# Minibinder mutations at the interface with a mycobacterial Lsr2 family protein

The starting design was a 65-residue minibinder, with three helices and a C-terminal strand, modelled against an Lsr2 family protein from Mycobacteriaceae.

Target sequence: MGKIVTIDYIDDLDGVPIDEKDVDTVEFSYRGEDYTLVLTTKNGAQFNKDIARYIKAAKKAKADEGRPARRPVRTRKAAEAKATPKRKVSARRARKVSGPERNQAIREWARANGHNVSERGRISTEIIAAYEAAN

Starting design: SYYYGLTLEEMVRVLERIYGRGASNPRKLRLLRRVRRRGRASPRERREIERMMRRFPNVRVRVHQ

Folding the sequences together gives this model.
């Protein structure tokens, strides 16, 4: 006898029934415990937005793993010592943005400042150094 | 939960439908598909499948003959 399996999905946040095509399942771990949520696509997208900044920070921290610890050489005094806001902002953003996002920012800056930079591939050490010096 | 006496094959069918939507967990989906193709699960695989099933207490499953 053939078996028919029917699955009824309910969004775990708001209790709304979900069409199977619109189900988004989210898994995460927090403080050593695993969690699973069955969500509408809308609520899943909102969850992604709500945690995005933490995921970005965690990926950056993981990318920095194994590098020597960098002491902040920029104190409040250095910030008050007439460093332009552009220089400090650019330096902070460059250090916190890594991988494809940083490379894209470097390319856009280089084009705006008259440097010849390719759309793809490695960015020359000279362009990277100019970017970091300008912030 | 709603229907707790699912066989291994029924649990795998349910979980494949749940995890087959979007990119929720490709490693778990590969496990489920491997067990389905093989037609059996090791004791470790069976425990993992049962643990996965328990994570969906608000998903209601009905099996009709």
């Amino acid at each position: 006898m053939g078996k028919i399996v029917t699955i009824d999905y309910i969004d775990d946040l708001d209790g709304v029934p979900i069409d199977e095509k619109d189900v988004d399942t989210v898994e995460f771990s927090y403080r050593g415990e695993d969690y699973t949520l069955v969500l509408t696509t809308k609520n899943g997208a909102q969850f992604n937005k709500d945690i995005a900044r933490y995921i970005k920070a965690a990926k950056k921290a993981k990318a920095d793993e194994g590098r020597p610890a960098r002491r902040p050489v920029r104190t409040r005094k250095a910030a008050e010592a007439k460093a332009t806001p552009k220089r400090k902002v650019s330096a902070r953003r460059a250090r916190k943005v890594s991988g494809p996002e940083r490379n894209q920012a470097i390319r856009e800056w280089a084009r705006a400042n008259g440097h010849n930079v390719s759309e793809r591939g490695r960015i020359s050490t000279e362009i990277i150094a100019a970017y970091e010096a300008a912030n | 939960s709603y229907y707790y006496g699912l066989t291994l094959e029924e649990m795998v069918r349910v979980l494949e439908r749940i995890y087959g939507r979007g990119a929720s967990n490709p490693r778990k989906l590969r496990l489920l598909r491997r067990v389905r193709r093989r037609g059996r699960a090791s004791p470790r695989e069976r425990r993992e499948i049962e643990r996965m099933m328990r994570r969906f207490p608000n998903v209601r499953v009905r099996v009709h003959q």

The binder's strand paired with the target's first strand, with backbone hydrogen bonds from binder R60, R62 and H64 to target D8, T6 and I4. Alongside it, the binder's first helix laid R13, V14, R17 and I18 over target V5, I7 and Y9. Binder F56 covered target T25, T36 and V38, and salt bridges reached target K3, D8, E20, E27 and D34.

All structures were predicted, and every statement about binding rests on computed assessments of their interfaces, not on measurement. Each step mutated the binder and was compared with the reference, the best design up to that point.

## 1. R55A

R55A was predicted to boost binding. In the binder's third helix, R55 had lain against target D34, forming a salt bridge and a hydrogen bond to its backbone. Alanine gave these up and only grazed target T36. The contacts do not explain the gain, although an exposed salt bridge may repay little of the cost of desolvating and ordering an arginine. This design became the reference.

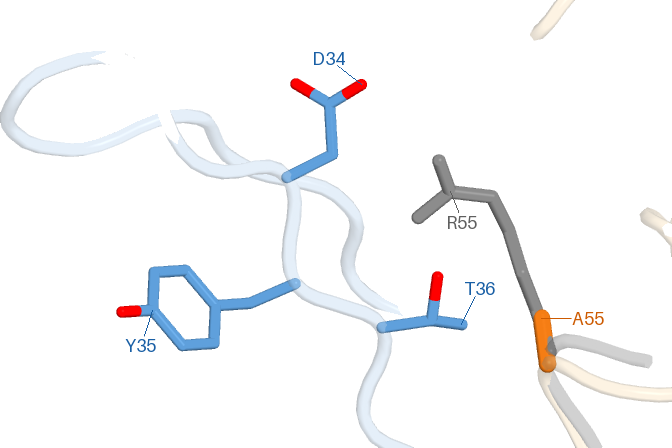
R55A near target D34, Y35 and T36, with the old side chain in gray, the new one in orange and target residues in blue. Dashes in these pictures mark polar contacts in a single prediction; the description keeps to bonds found in a majority of the models.

## 2. V63Q

V63Q was computed to be unfavorable. V63, in the binder's strand, had rested against target K3, whereas glutamine made only glancing contact with target K3, I4 and V5. New contacts from binder H64 to target I4 and T6 did not compensate. Valine's branched, nonpolar side chain probably suited both the strand and the aliphatic stem of the lysine better, and it was retained.

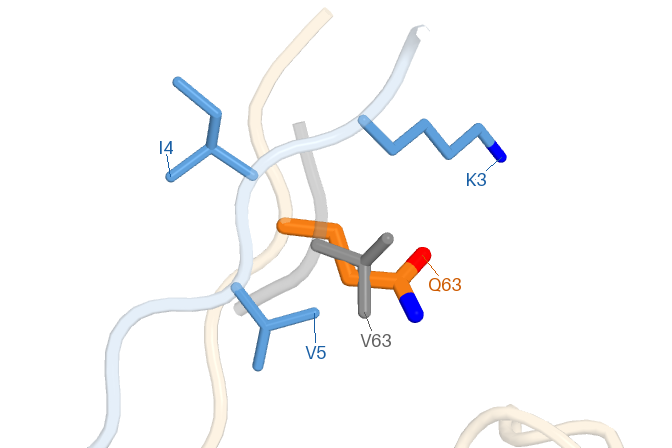
V63Q beside target K3, I4 and V5, with the old binder overlaid on the new pose.

## 3. E9N+N58D+R60M

E9N+N58D+R60M was a far poorer predicted binder and could not be placed reliably on the target. Binder E9 had made no consistent target contact, N58 had hydrogen-bonded to target D12, and R60 had paired through its backbone with target D8. Adding a negative charge and removing a positive one near these aspartates may have caused repulsion, but no single mutation could be blamed. All were discarded.

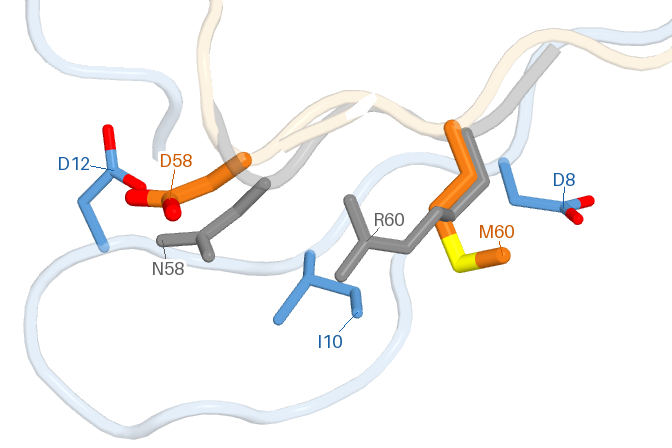
N58D and R60M with target D8, I10 and D12.

## 4. R13E+R21N+A55R

R13E+R21N+A55R left predicted binding essentially unchanged. Binder R13 had hydrogen-bonded to the backbone of target K3, while E13 lay against target V5. In the loop after the first helix, N21 replaced arginine's packing against target E20 with a hydrogen bond and also met target V23. The restored R55 only brushed target D34 and T36.

Binder I18 and A23 gained backbone hydrogen bonds to target T25, but I18 lost contact with target Y9. Gains and losses may have cancelled, and the reference stood.

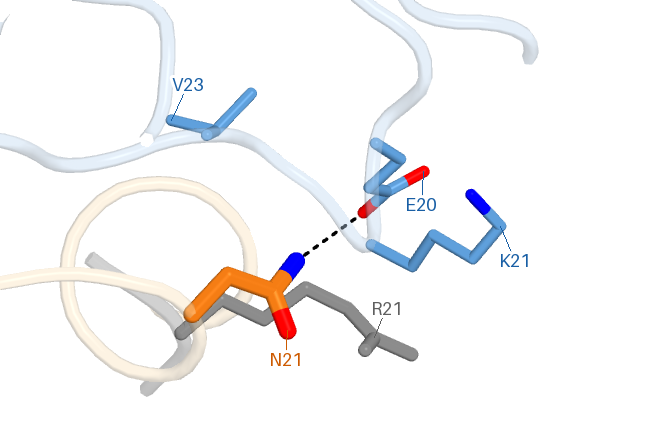
R21N next to target E20, K21 and V23.

## 5. R21A+A23S+F56I

The combination R21A+A23S+F56I was computed to be favorable. Binder R21 had leaned on target E20; A21 instead met target V23 and formed a backbone-to-backbone hydrogen bond with T25. Binder S23 had only marginal contact with target D24 and T25, where alanine had sat against T25. Binder I56 kept only the V38 portion of the target patch that phenylalanine had covered.

Binder I18 also gained a backbone hydrogen bond to target T25, and Y19 traded its hydrogen bond to target E27 for a hydrogen bond and packing with T36. Smaller side chains at 21 and 56 may have let the binder's backbone settle closer, although this step did not separate their effects. All three mutations entered the reference.

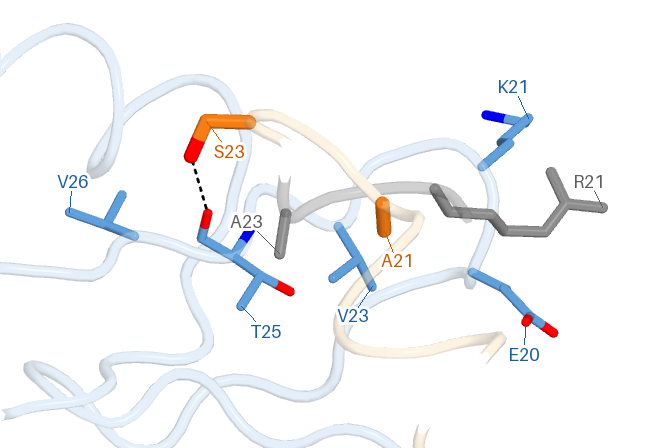
R21A and A23S alongside target E20, V23, T25 and V26.

## 6. E10D

E10D made no appreciable difference to predicted binding. Both acids formed a salt bridge from the binder's first helix to target K3, whose flexible side chain could presumably accommodate either length. E10 was kept.

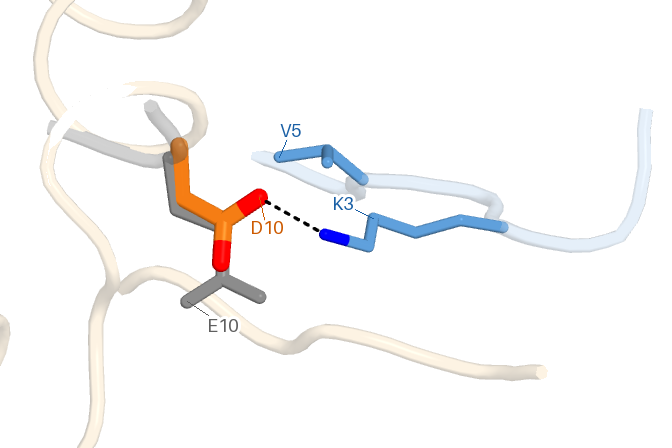
E10D with target K3 and V5.

## 7. I56F

Restoring phenylalanine with I56F was predicted to diminish binding. The ring again spanned target T25, T36 and V38, where isoleucine had met only V38. However, binder Y19 lost its contacts with target T36 and resumed its hydrogen bond to E27, and binder R13 lost contact with target V5. The ring may have competed with Y19 for the surface around T36. This reversal showed that isoleucine was the favored residue in this background, and it stayed.

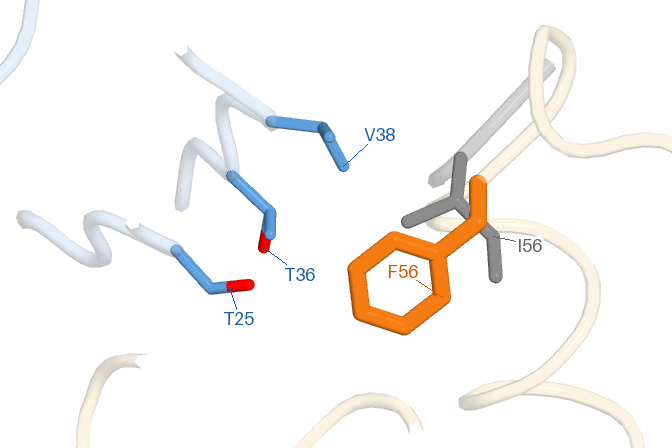
I56F over target T25, T36 and V38.

## 8. V14W+A55S+Q65D

V14W+A55S+Q65D was computed to be highly unfavorable, and its position on the target was uncertain. Binder V14 had sat against target I7, while A55 and the terminal Q65 had only skimmed target T36 and K3, respectively. Crowding by tryptophan between the helix and the target strand was a plausible cause, but was not isolated. The reference was unchanged.

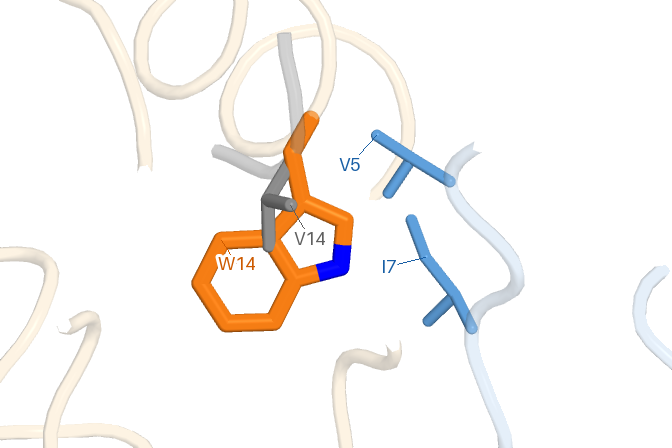
V14W with target V5 and I7.

## 9. V63I

With V63I, predicted binding held steady. Isoleucine preserved valine's contact with target K3 and extended to target V5. Together with the glutamine result, this suggested that a branched hydrophobic residue suited the position, with little to gain from extra size. V63 remained.

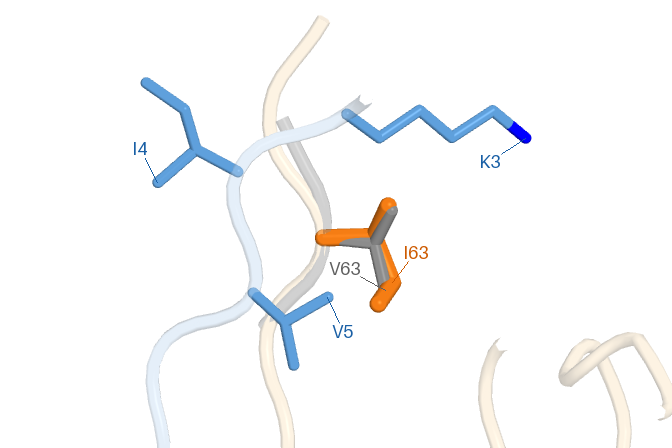
V63I beside target K3, I4 and V5.

## 10. Q65E

Q65E was computed to be neutral. The binder's last residue went from slight contact with target K3 to a salt bridge with it, while binder R13 lost contact with target V5. A charge pair at an exposed terminus may have added little, especially as binder E10 already engaged that lysine. The mutation was not adopted.

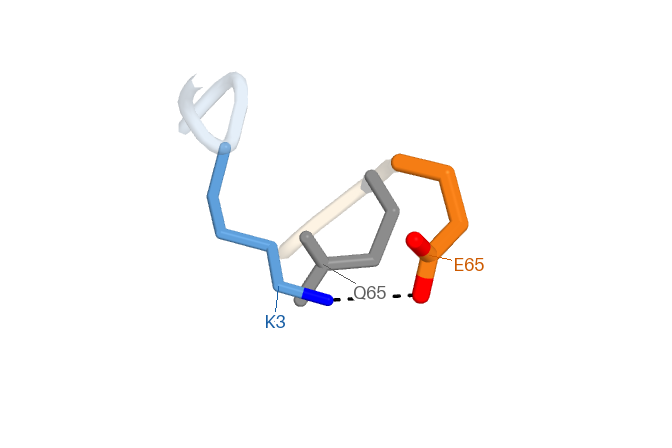
Q65E and target K3.

## 11. V14A

V14A yielded a better predicted binder. Alanine scarcely reached target I7, which valine had contacted directly, but binder I18 now met I7 as well. Binder I56 added contact with target T36, and V59 with target V38. Binder R13 lost its packing with target V5, and Y19 its hydrogen bond to target T36.

Trimming this inward-facing helix residue probably allowed the surrounding hydrophobic side chains to seat more closely. A14 was carried forward.

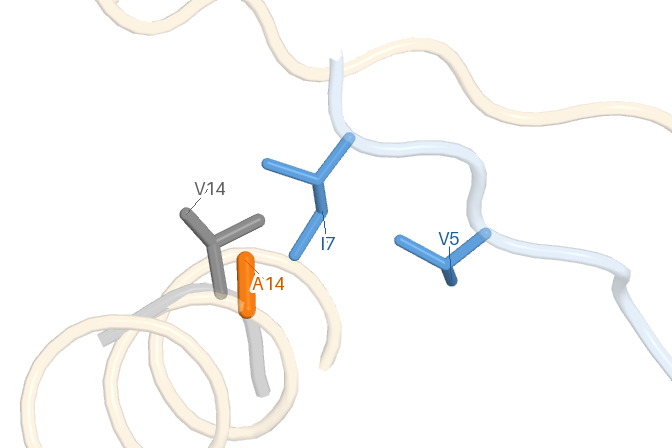
V14A facing target V5 and I7.

## 12. R13E

On its own, R13E was predicted to boost binding. Arginine had by then only marginal contact with target K3 and V5. Glutamate lay against V5, and neighboring binder A14 came into firmer contact with target I7. Reversing the charge near target K3 may also have helped, although E13 formed no salt bridge. The mutation had given no net gain in step 4, where its companions and background differed. It now joined the reference.

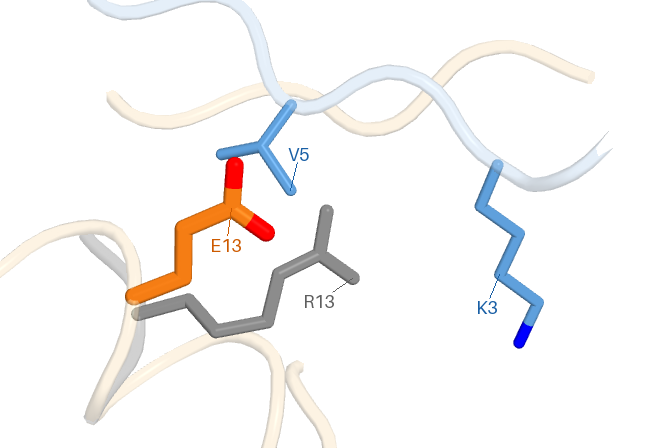
R13E near target K3 and V5.

## 13. I18M+G22S+R60Y

I18M+G22S+R60Y was predicted to diminish binding sharply. Binder I18 had contacted target I7 and Y9 and made a backbone hydrogen bond to T25; methionine kept only Y9. Binder S22, like glycine, stayed at the fringe of target V23 and D24, and also brushed T25. Binder Y60 preserved the backbone pairing with target D8 and added contact with I10.

Binder A21 lost its contacts with target V23 and T25, and Y19 left target T36 for a hydrogen bond to E27. New contacts from binder R17 to target E20 and from S24 to the target T25 backbone did not offset this. The helix end and loop appeared to have been unseated, though the mutation responsible was unresolved. None was kept.

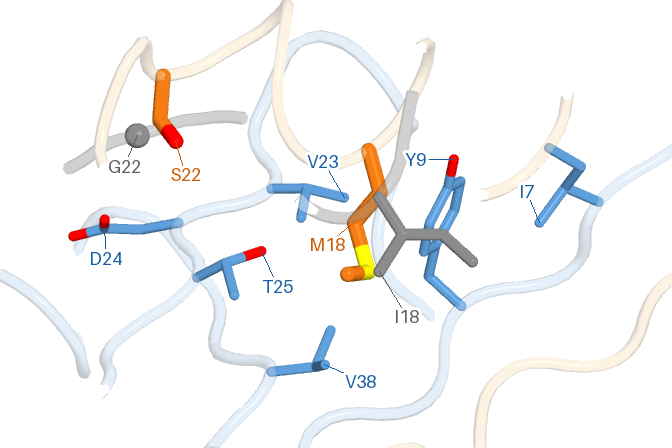
I18M and G22S among target I7, Y9, V23, D24 and T25.

## 14. A14F

A14F produced a much poorer predicted binder. Phenylalanine still contacted target I7, but its neighbors suffered: binder E13 lost target V5, R17 lost its hydrogen bond to the V5 backbone, and I18 lost I7. Added contacts from binder Y19, V59 and H64 to target T25, Y9 and I4, respectively, were insufficient. The ring probably wedged the helix away from the target strand, consistent with the preference for alanine over valine and the result for the tryptophan-containing variant. A14 stayed.

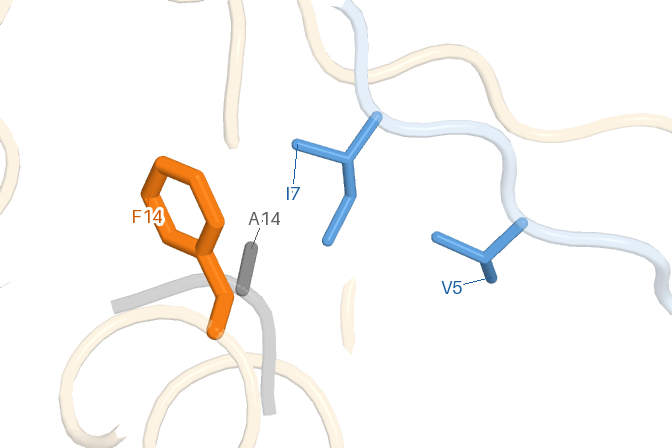
A14F against target V5 and I7.

## 15. I18F

I18F was computed to be strongly unfavorable, leaving no dependable model of the complex. Isoleucine had spanned target I7 and Y9, with its backbone bonded to T25. A rigid ring may not have fitted there. As the methionine-containing variant had also fared poorly, isoleucine's particular shape seemed to matter, and it was retained.

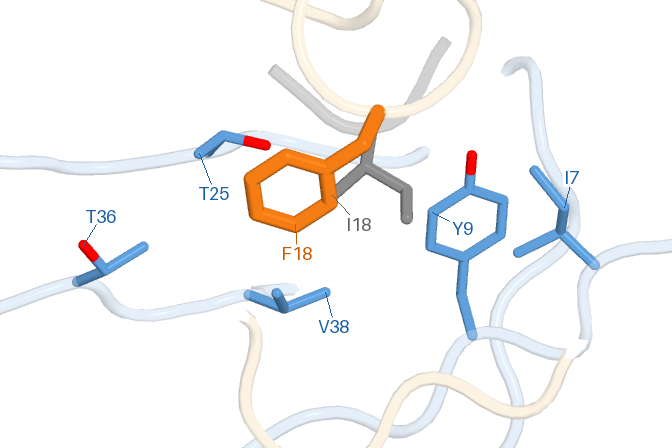
I18F with target I7, Y9, T25, T36 and V38.

## 16. I56M

I56M was predicted to diminish binding substantially. Methionine contacted target T36 and V38 just as isoleucine had. However, binder I18 lost its contact with target I7 and its hydrogen bond to T25, while Y19 again exchanged packing against target T36 for a hydrogen bond to E27. Like phenylalanine, methionine reaches farther than isoleucine and may have displaced the end of the first helix. I56 was kept.

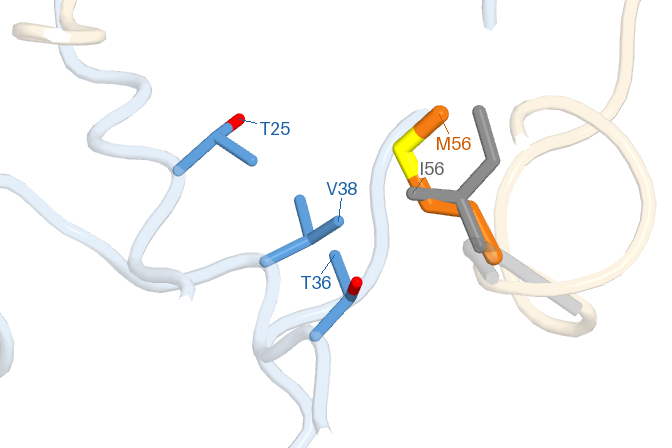
I56M near target T25, T36 and V38.

## 17. R62K

R62K was an equivalent predicted binder. Lysine maintained both the backbone pairing with target T6 and the salt bridge to D8, and binder H64 gained a hydrogen bond and packing with target T6. Either basic side chain appeared adequate, and R62 remained.

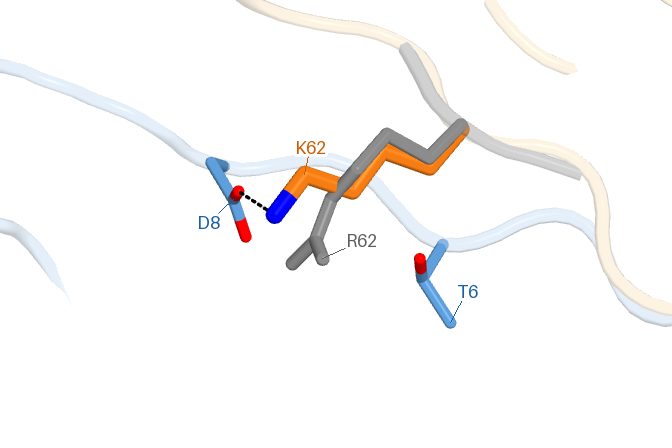
R62K opposite target T6 and D8.

## Final design and target preferences

The best design came from step 12 and carried R13E+V14A+R21A+A23S+R55A+F56I. It was a far better predicted binder than the starting design, and its interface was modelled with confidence.

Final sequence: SYYYGLTLEEMVEALERIYGAGSSNPRKLRLLRRVRRRGRASPRERREIERMMRAIPNVRVRVHQ

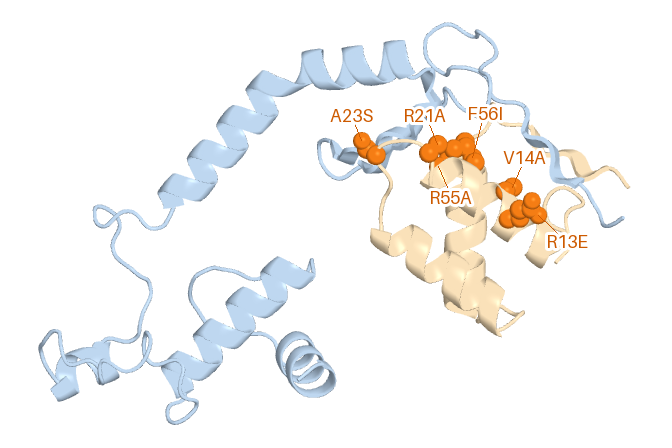
The final complex, with the target in pale blue, the binder in pale orange and side chains that differ from the start as orange spheres.

The best predicted interface rested on backbone pairing of binder R60, R62 and H64 with target D8, T6 and I4, and on a closely seated first helix. The predictions favored alanine at binder position 14 over target I7, with glutamate at 13 beside target V5. They favored compact, branched isoleucines at 18, against target I7 and Y9, and at 56, against target T36 and V38. The better models also had binder Y19 against target T36 and the backbones of I18 and A21 bonded to target T25.

Around this core, binder position 10 accepted either acid opposite target K3, position 62 either arginine or lysine opposite target D8, and position 63 valine or isoleucine. Binder R17, K28 and N58 supplied polar contacts to target E20, E27 and D12, though none was tested alone.

The predictions disfavored aromatic residues at binder positions 14, 18 and 56, methionine at 56 and glutamine at 63. Salt bridges from positions 55 and 65 brought no computed benefit. Overall, the predictions favored side chains small enough to let the helix, loop and strand engage the target together.